# Minibinder mutants against a phage terminase large subunit

A loop tyrosine, followed directly by a proline and a phenylalanine, is the most distinctive residue of this site on a phage terminase large subunit. The site also takes in two helical stretches and a short strand. The binder was a helical miniprotein of 67 residues.

Target sequence: MKIPISDLLIVGAWDIAQGKNARSCYNSVITLGKHEPTGYIFVLDEYASKEPAHVYIDVIIRKIKQYRHRSFNVETINAQHEYYRQLQERVRQEGLYTCRVNDVKSHKSSKDERIQSMEPMLHNKTLILNDRHTMLLDQMAQYPFGDYVDSLDALQQALESVFRPKTRLVKKPGWL

Starting binder sequence: MEKYKKLFDQLIRYFLKKAAKLGKNDPELFKKILDEFLKKPPKTFKEYMKKLQEAYKKFLKEAEKNQ

The two are predicted to dock like this:
């Protein structure tokens, strides 16, 4: 793999640990890089832990400085909307103006519906995984029987940013 | 089958890596078992993943017998 990170469209997503048992679930942050000429999509980074969500804002800021994400999706439900606002404010305060932070409505759908939403994106694109991303790989390997899908949810949200940006449709690049 | 080939090749390598940590390093046996499970091509990604897991489970049992 010889494609430099500077040639990639970089997006991220944060699946926030939810509910009354949040400390028993993982926060998951996925970074993707799309190489437009080839259509390859690389999973550049996975950060997943039981650390509390407020720690993740600092983690994500460091990731944005490292990778220069163009968009960052935050999946929220109920009271977790405040973390979206805090991340958006921190991105502005840190001067990271090229990164758009989006509030993404949490999916209440089944695991099957989540995978179904990814299948068209996986069918048309070459997704490149990294052996170091063991949480993501374990969750994929346990599908459909696994109990935890936090990294799959974060992956799905990041893939949507590559295919269906929330902003108005951007004119196609002047390339060809 | 070909529309997911690159992804599944990566997952097959991941399964083989897991098996090697258990002392069951036999890629040819796993491929043979997996080919048997894939003779009836799956229609969906979910069905494909079920067969991959079933092949891995059977592979672990058969690799145990050979040790």
């Amino acid at each position: 793999m010889k494609i430099p990170i500077s040639d990639l469209l970089i997006v991220g997503a944060w699946d926030i640990a939810q509910g009354k048992n949040a400390r028993s679930c993982y926060n998951s942050v996925i970074t993707l890089g799309k190489h437009e000429p080839t259509g390859y999509i690389f999973v550049l980074d996975e950060y997943a832990s039981k650390e509390p969500a407020h720690v993740y804002i600092d983690v994500i800021i460091r990731k944005i400085k490292q990778y220069r994400h163009r968009s960052f999706n935050v999946e929220t439900i109920n009271a977790q909307h405040e973390y979206y606002r805090q991340l958006q404010e921190r991105v502005r305060q840190e001067g990271l103006y090229t990164c758009r932070v989006n509030d993404v409505k949490s999916h209440k759908s089944s695991k099957d519906e989540r995978i179904q939403s990814m299948e068209p994106m996986l069918h048309n694109k070459t997704l490149i995984l990294n052996d170091r991303h063991t949480m993501l790989l374990d969750q994929m390997a346990q599908y459909p029987f696994g109990d935890y899908v936090d990294s799959l949810d974060a992956l799905q949200q990041a893939l949507e940013s590559v295919f269906r940006p929330k902003t108005r449709l951007v004119k196609k690049p002047g390339w060809l | 089958m070909e529309k997911y080939k690159k992804l599944f090749d990566q997952l097959i390598r991941y399964f083989l890596k897991k098996a090697a940590k258990l002392g069951k390093n036999d890629p040819e046996l796993f491929k043979k078992i997996l080919d048997e499970f894939l003779k009836k091509p799956p229609k969906t990604f979910k069905e494909y993943m079920k067969k991959l897991q079933e092949a891995y489970k059977k592979f672990l049992k058969e690799a145990e017998k050979n040790q």

All structures and binding effects described here were computed, and none was measured. Each mutant was made from the best design so far, the incumbent, and compared with it. Mutations always refer to the binder.

## 1. Q53N

Q53N shortened a side chain in helix 3 by one methylene while keeping its amide. The starting design had no reliable pose, so Q53 had no contacts to assign.

Predicted affinity rose, and the mutant became the incumbent. N53 hydrogen-bonded to the backbone of target A141 and lay against target F145. The shorter side chain probably held its amide at a suitable distance from the backbone, with less flexibility to give up on binding.

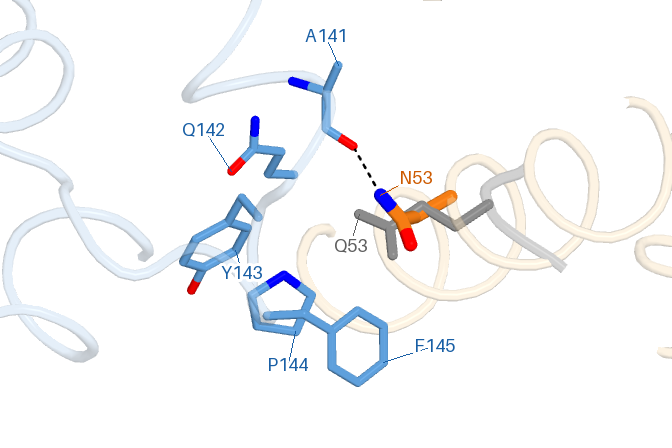
Q53N beside target A141, Y143 and F145, with the old side chain in gray, the new one in orange and target residues in blue. Each close-up shows one of several predicted models, with close polar atoms joined by dashes; the text goes by what most predictions agree on, which may be fewer bonds.

## 2. M49Q

M49, one turn earlier in helix 3, rested against target M140 and Y143. M49Q replaced its thioether with an amide of similar reach.

The mutant scored far below the incumbent and could not be placed on the target with confidence. Methionine adapts well to nonpolar surfaces, whereas glutamine is costly to remove from water, which may explain the loss.

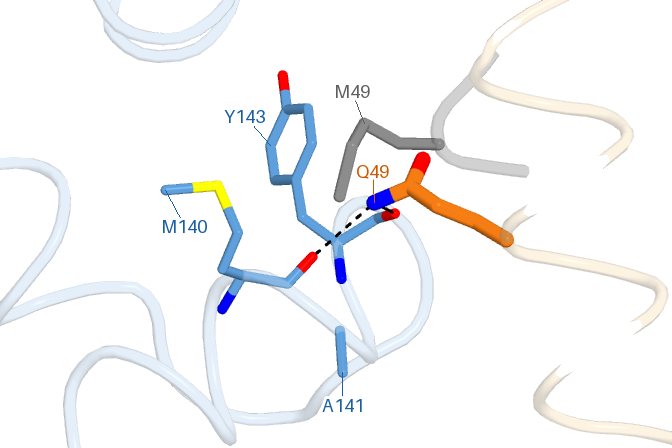
M49Q with target M140, A141 and Y143.

## 3. Q10E

Q10E exchanged an amide in helix 1 for a carboxylate. Q10 had hydrogen-bonded to the backbone of target L127 and L129, and had also packed against L129.

The modelled interaction became much weaker, and no dependable pose remained. Glutamine can both donate and accept hydrogen bonds, which suits an exposed stretch of backbone. Charged glutamate has nearly the same shape but only accepts, so the missing donor was a likely cause.

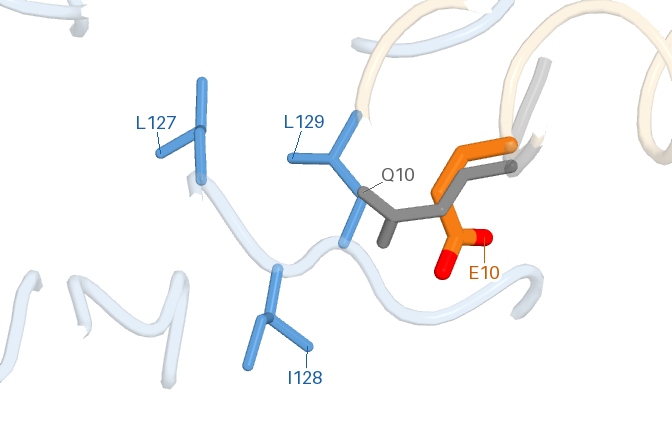
Q10E with target L127, I128 and L129.

## 4. F45L, K50Q and E54K

All three mutations lay in helix 3. F45 had packed against target E119, L122 and Y143, K50 against target P144 and F145, and E54 against target F145.

Predicted affinity fell sharply, leaving the binder's position uncertain. Leucine may have covered less surface than the phenylalanine ring, but the lost charge at position 50 and the reversed charge at 54 could also have contributed.

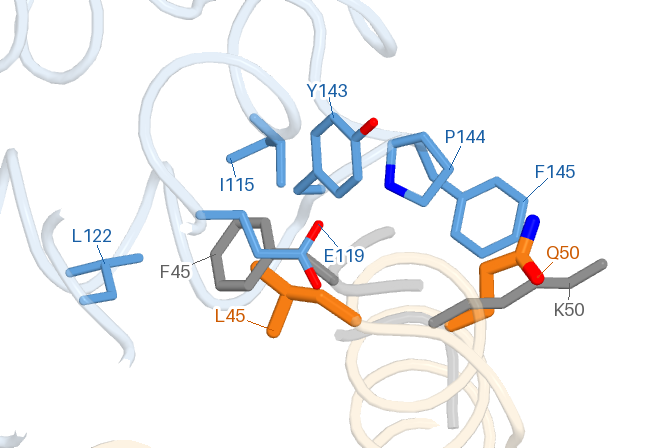
F45L and K50Q with target E119, L122, Y143, P144 and F145.

## 5. K17E

K17, in helix 1, formed a salt bridge with target D131. K17E reversed its charge.

This mutant scored below the incumbent and had no well-defined pose. An attraction had presumably become a repulsion between two carboxylates.

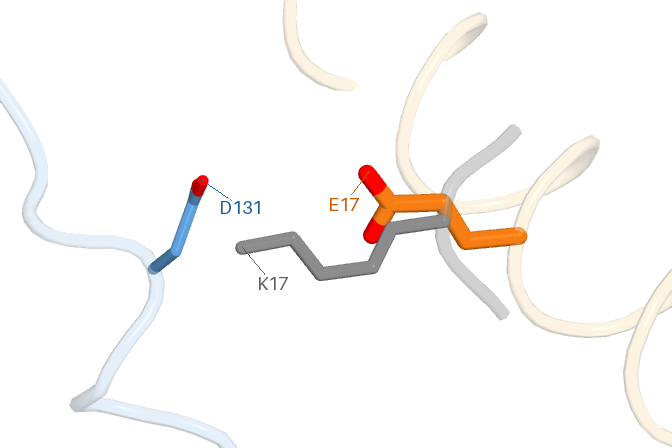
K17E with target D131.

## 6. K57R

K57R put a different positive side chain farther along helix 3, where the lysine had only grazed target F145.

Predicted affinity was essentially unchanged, and the incumbent kept its lysine. R57 brushed F145 just as lightly, suggesting that the position was too peripheral for so conservative a mutation to matter.

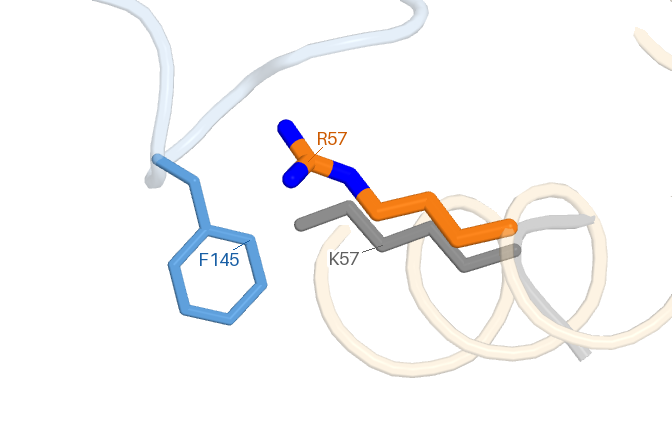
K57R with target F145.

## 7. Q10F

Q10F placed an aromatic ring where the glutamine had bonded to the backbone of target L127 and L129.

The result was a large fall in predicted affinity, with no trustworthy pose. A ring might seem a good partner for leucines, but it cannot hydrogen-bond to their backbone as an amide does. Together with Q10E, this suggested that the position needed the amide itself.

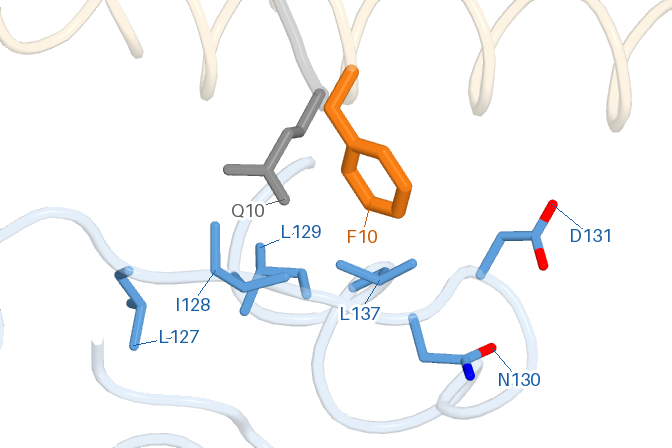
Q10F with target L127, L129, D131 and L137.

## 8. Y4W, K6R and F45N

Y4, in the binder's N-terminal loop, had hydrogen-bonded to target E119 and leaned on target L122. K6, in helix 1, made only glancing contact with target Y40 and I128, while F45 sat against target E119, L122 and Y143. They became tryptophan, arginine and asparagine, respectively.

The modelled interaction weakened greatly, and the pose was unresolved. Losing the tyrosine hydroxyl or the phenylalanine ring could have been responsible, although no mutation was tested separately.

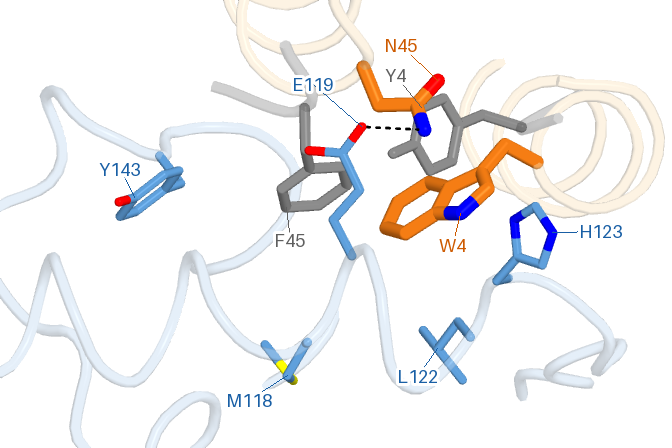
Y4W and F45N with target E119, L122, H123 and Y143.

## 9. K5R, F45Y and E54I

K5R altered a helix 1 residue with no consistent target contact. F45Y added a hydroxyl to the ring lying against target E119, L122 and Y143, and E54I put a branched hydrocarbon where glutamate had touched target F145.

Predicted affinity fell, and the model gave no clear placement. The hydroxyl may have fitted poorly, but the other mutations prevented a firm conclusion. Leucine, asparagine and tyrosine at position 45 had each appeared only in combined mutants.

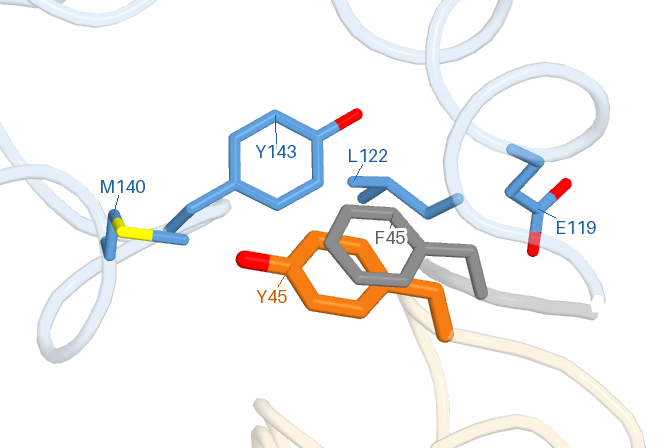
F45Y with target E119, L122, M140 and Y143.

## 10. K6E, Y14K and K50R

Y14, in helix 1, had packed against target D131, L137 and D138 and hydrogen-bonded to D138. Its mutation to lysine came with K6E, at the light contact with target Y40 and I128, and K50R, beside target P144 and F145.

The combination scored far below the incumbent and lacked a credible pose. Although lysine complements aspartates in charge, it could probably not replace a ring that offered both broad packing and a hydrogen bond. The effects of K6E and K50R could not be separated from this.

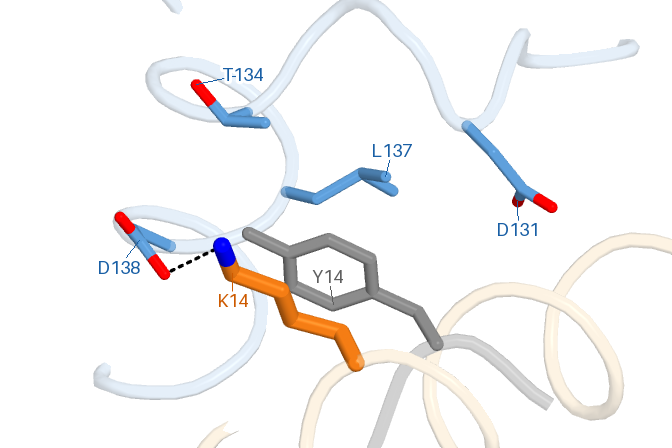
Y14K with target D131, T134, L137 and D138.

## 11. Y4M, K5M and N53L

Y4M removed the ring and hydroxyl that had engaged target L122 and E119, and K5M changed a residue with no lasting contact. N53L replaced the amide that had bonded to the backbone of target A141 beside F145.

Predicted affinity dropped steeply, and no reliable complex emerged. Neither M4 nor L53 could reproduce the earlier side-chain hydrogen bonds, a plausible explanation that could not be pinned on either one.

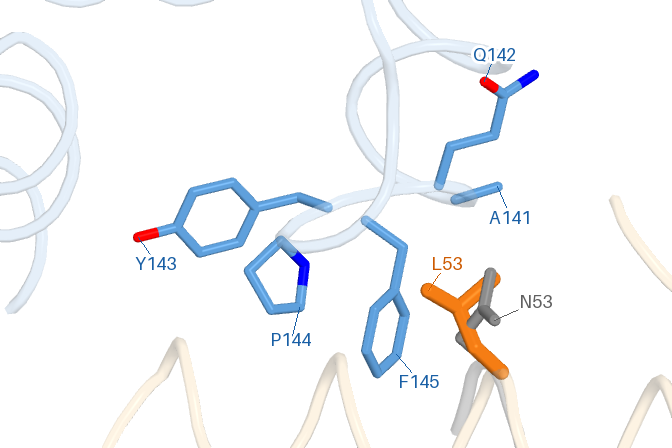
N53L laid onto the incumbent's pose, with target A141, Y143 and F145.

## 12. K3G, K46R and K50I

K3, in the N-terminal loop, had only skimmed target L122, H123 and N124. In helix 3, K46 had formed a salt bridge with target D112 and packed against D112, Y143 and P144, while K50 lay on target P144 and F145. They became glycine, arginine and isoleucine, respectively.

The modelled interaction became much stronger, and all three mutations passed into the new incumbent. G3 formed a backbone-to-backbone hydrogen bond with target N124. R46 kept the salt bridge, packed against target Q116, Y143 and P144, and hydrogen-bonded through its backbone to target E119. I50 covered P144 and F145.

Elsewhere, binder Y4 shifted its hydrogen bond to the backbone of target E119. Binder Y14 and M49 gained contact with target A141, while F45 lost contact with target L122. Glycine may have let the loop approach more closely, and isoleucine plausibly suited the nonpolar rings, but this mutant alone could not apportion the gain.

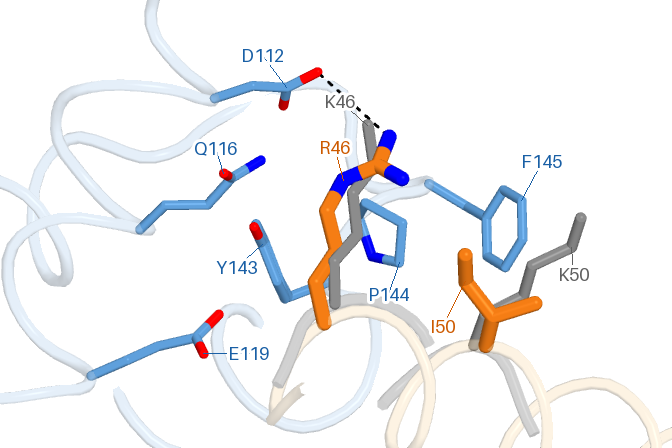
K46R and K50I with target D112, Q116, E119, Y143, P144 and F145.

## 13. M49Q

M49Q was now made in the updated incumbent, where the methionine packed against target A141 and Y143.

The mutant scored far below that incumbent. Q49 still touched Y143 and hydrogen-bonded to the backbone of target M140, but no longer packed on A141. Binder G3 lost its bond to target N124, Q10 lost its bond to the backbone of target L127 and gained one to D131, and L7 moved from target M140 to L122 as L11 met M140.

The new hydrogen bonds apparently did not repay the lost packing and the disturbance across the interface. Both backgrounds favored methionine over glutamine here.

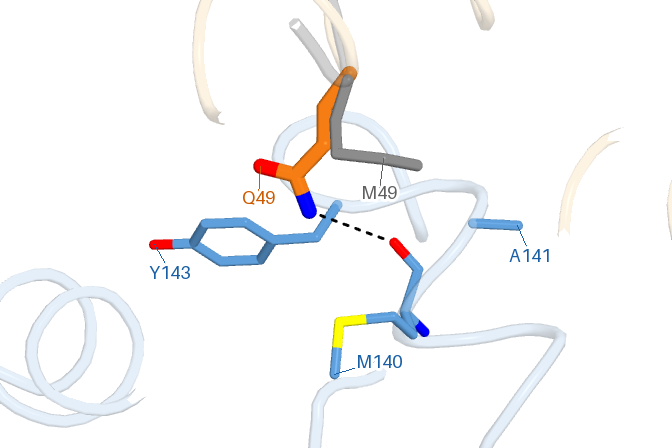
M49Q in the updated binder, with target M140, A141 and Y143.

## 14. G3K

G3K restored the original lysine while retaining R46 and I50. The glycine had been bonded, backbone to backbone, to target N124.

Predicted affinity fell a long way. K3 rested against target H123, the N124 bond disappeared, and binder Y4 lost its bond to the backbone of target E119. This reversion isolated G3 as an important contributor, probably because glycine allowed a close approach or a backbone conformation that lysine disfavored.

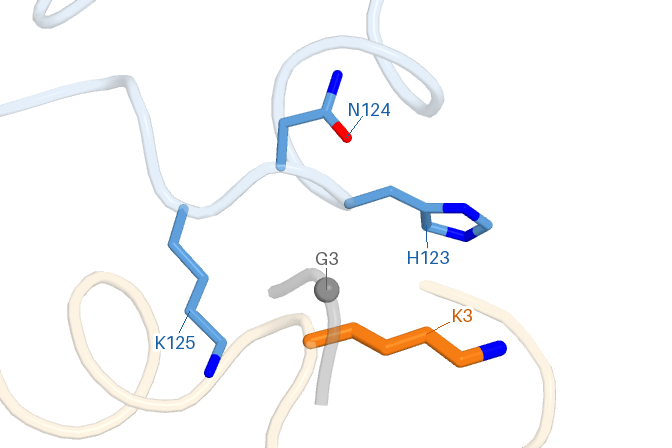
G3K with target H123, N124 and K125.

## 15. F15M

F15, in helix 1, packed against target A141. F15M replaced its rigid ring with a slimmer, flexible nonpolar chain.

Predicted affinity rose greatly, and the mutant became the incumbent. M15 kept the A141 contact. New packing appeared between binder L11 and target M140, binder Y14 and target D131, and binder N53 and target Q142. Y14 lost contact with A141, and the backbones of binder F45 and R46 lost their hydrogen bonds to target E119.

Methionine may have let the helices settle more closely around A141, though these mixed changes did not fully explain the size of the gain.

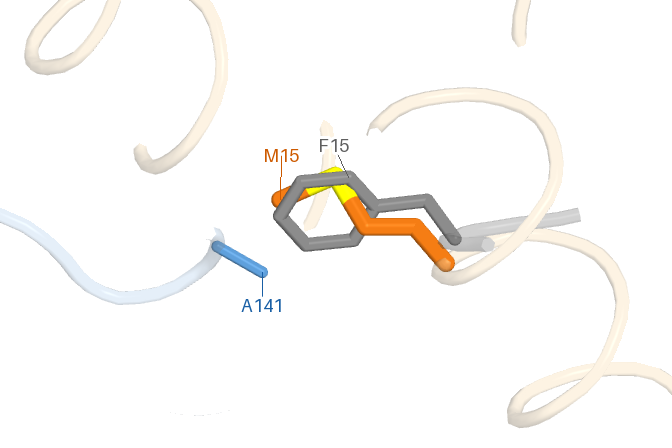
F15M with target A141.

## The best design and what the target favors

The F15M mutant was the best overall. It carried K3G, F15M, K46R, K50I and Q53N, scored far above the starting design, and had a confidently predicted interface.

Final binder sequence: MEGYKKLFDQLIRYMLKKAAKLGKNDPELFKKILDEFLKKPPKTFREYMIKLNEAYKKFLKEAEKNQ

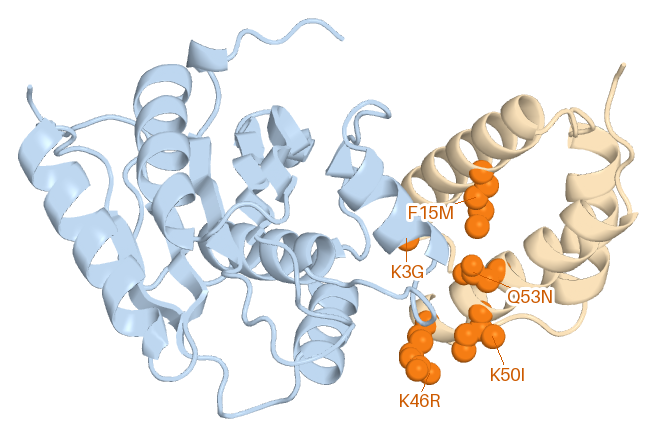
The final complex, with the target in pale blue, the binder in pale orange and side chains that differ from the start as orange spheres.

The predictions favored hydrogen bonds to the target's backbone at three places. Binder G3 paired with target N124, while neighboring Y4 reached the backbone of E119. Glutamine at position 10 engaged target L127 and L129, and asparagine at 53 engaged target A141 and Y143.

Around target M140 and A141, the predictions favored flexible nonpolar side chains, with methionines at binder positions 15 and 49 and leucines at 7 and 11. Binder F45, R46 and I50 covered the target's Y143, P144 and F145 loop, although their individual contributions were never isolated. At the acidic patch, binder K17 paired with target D131 and K18 with D138, while Y14 supplied packing and a hydrogen bond to D138.

The clearest choices to avoid, according to the predictions, were lysine at binder position 3, glutamate or phenylalanine at 10, glutamate at 17 and glutamine at 49. Phenylalanine at 15 and glutamine at 53 were also less favored than their smaller replacements. Changes to Y4, Y14 and F45 scored lower only in combinations, so the case for keeping those rings was more tentative.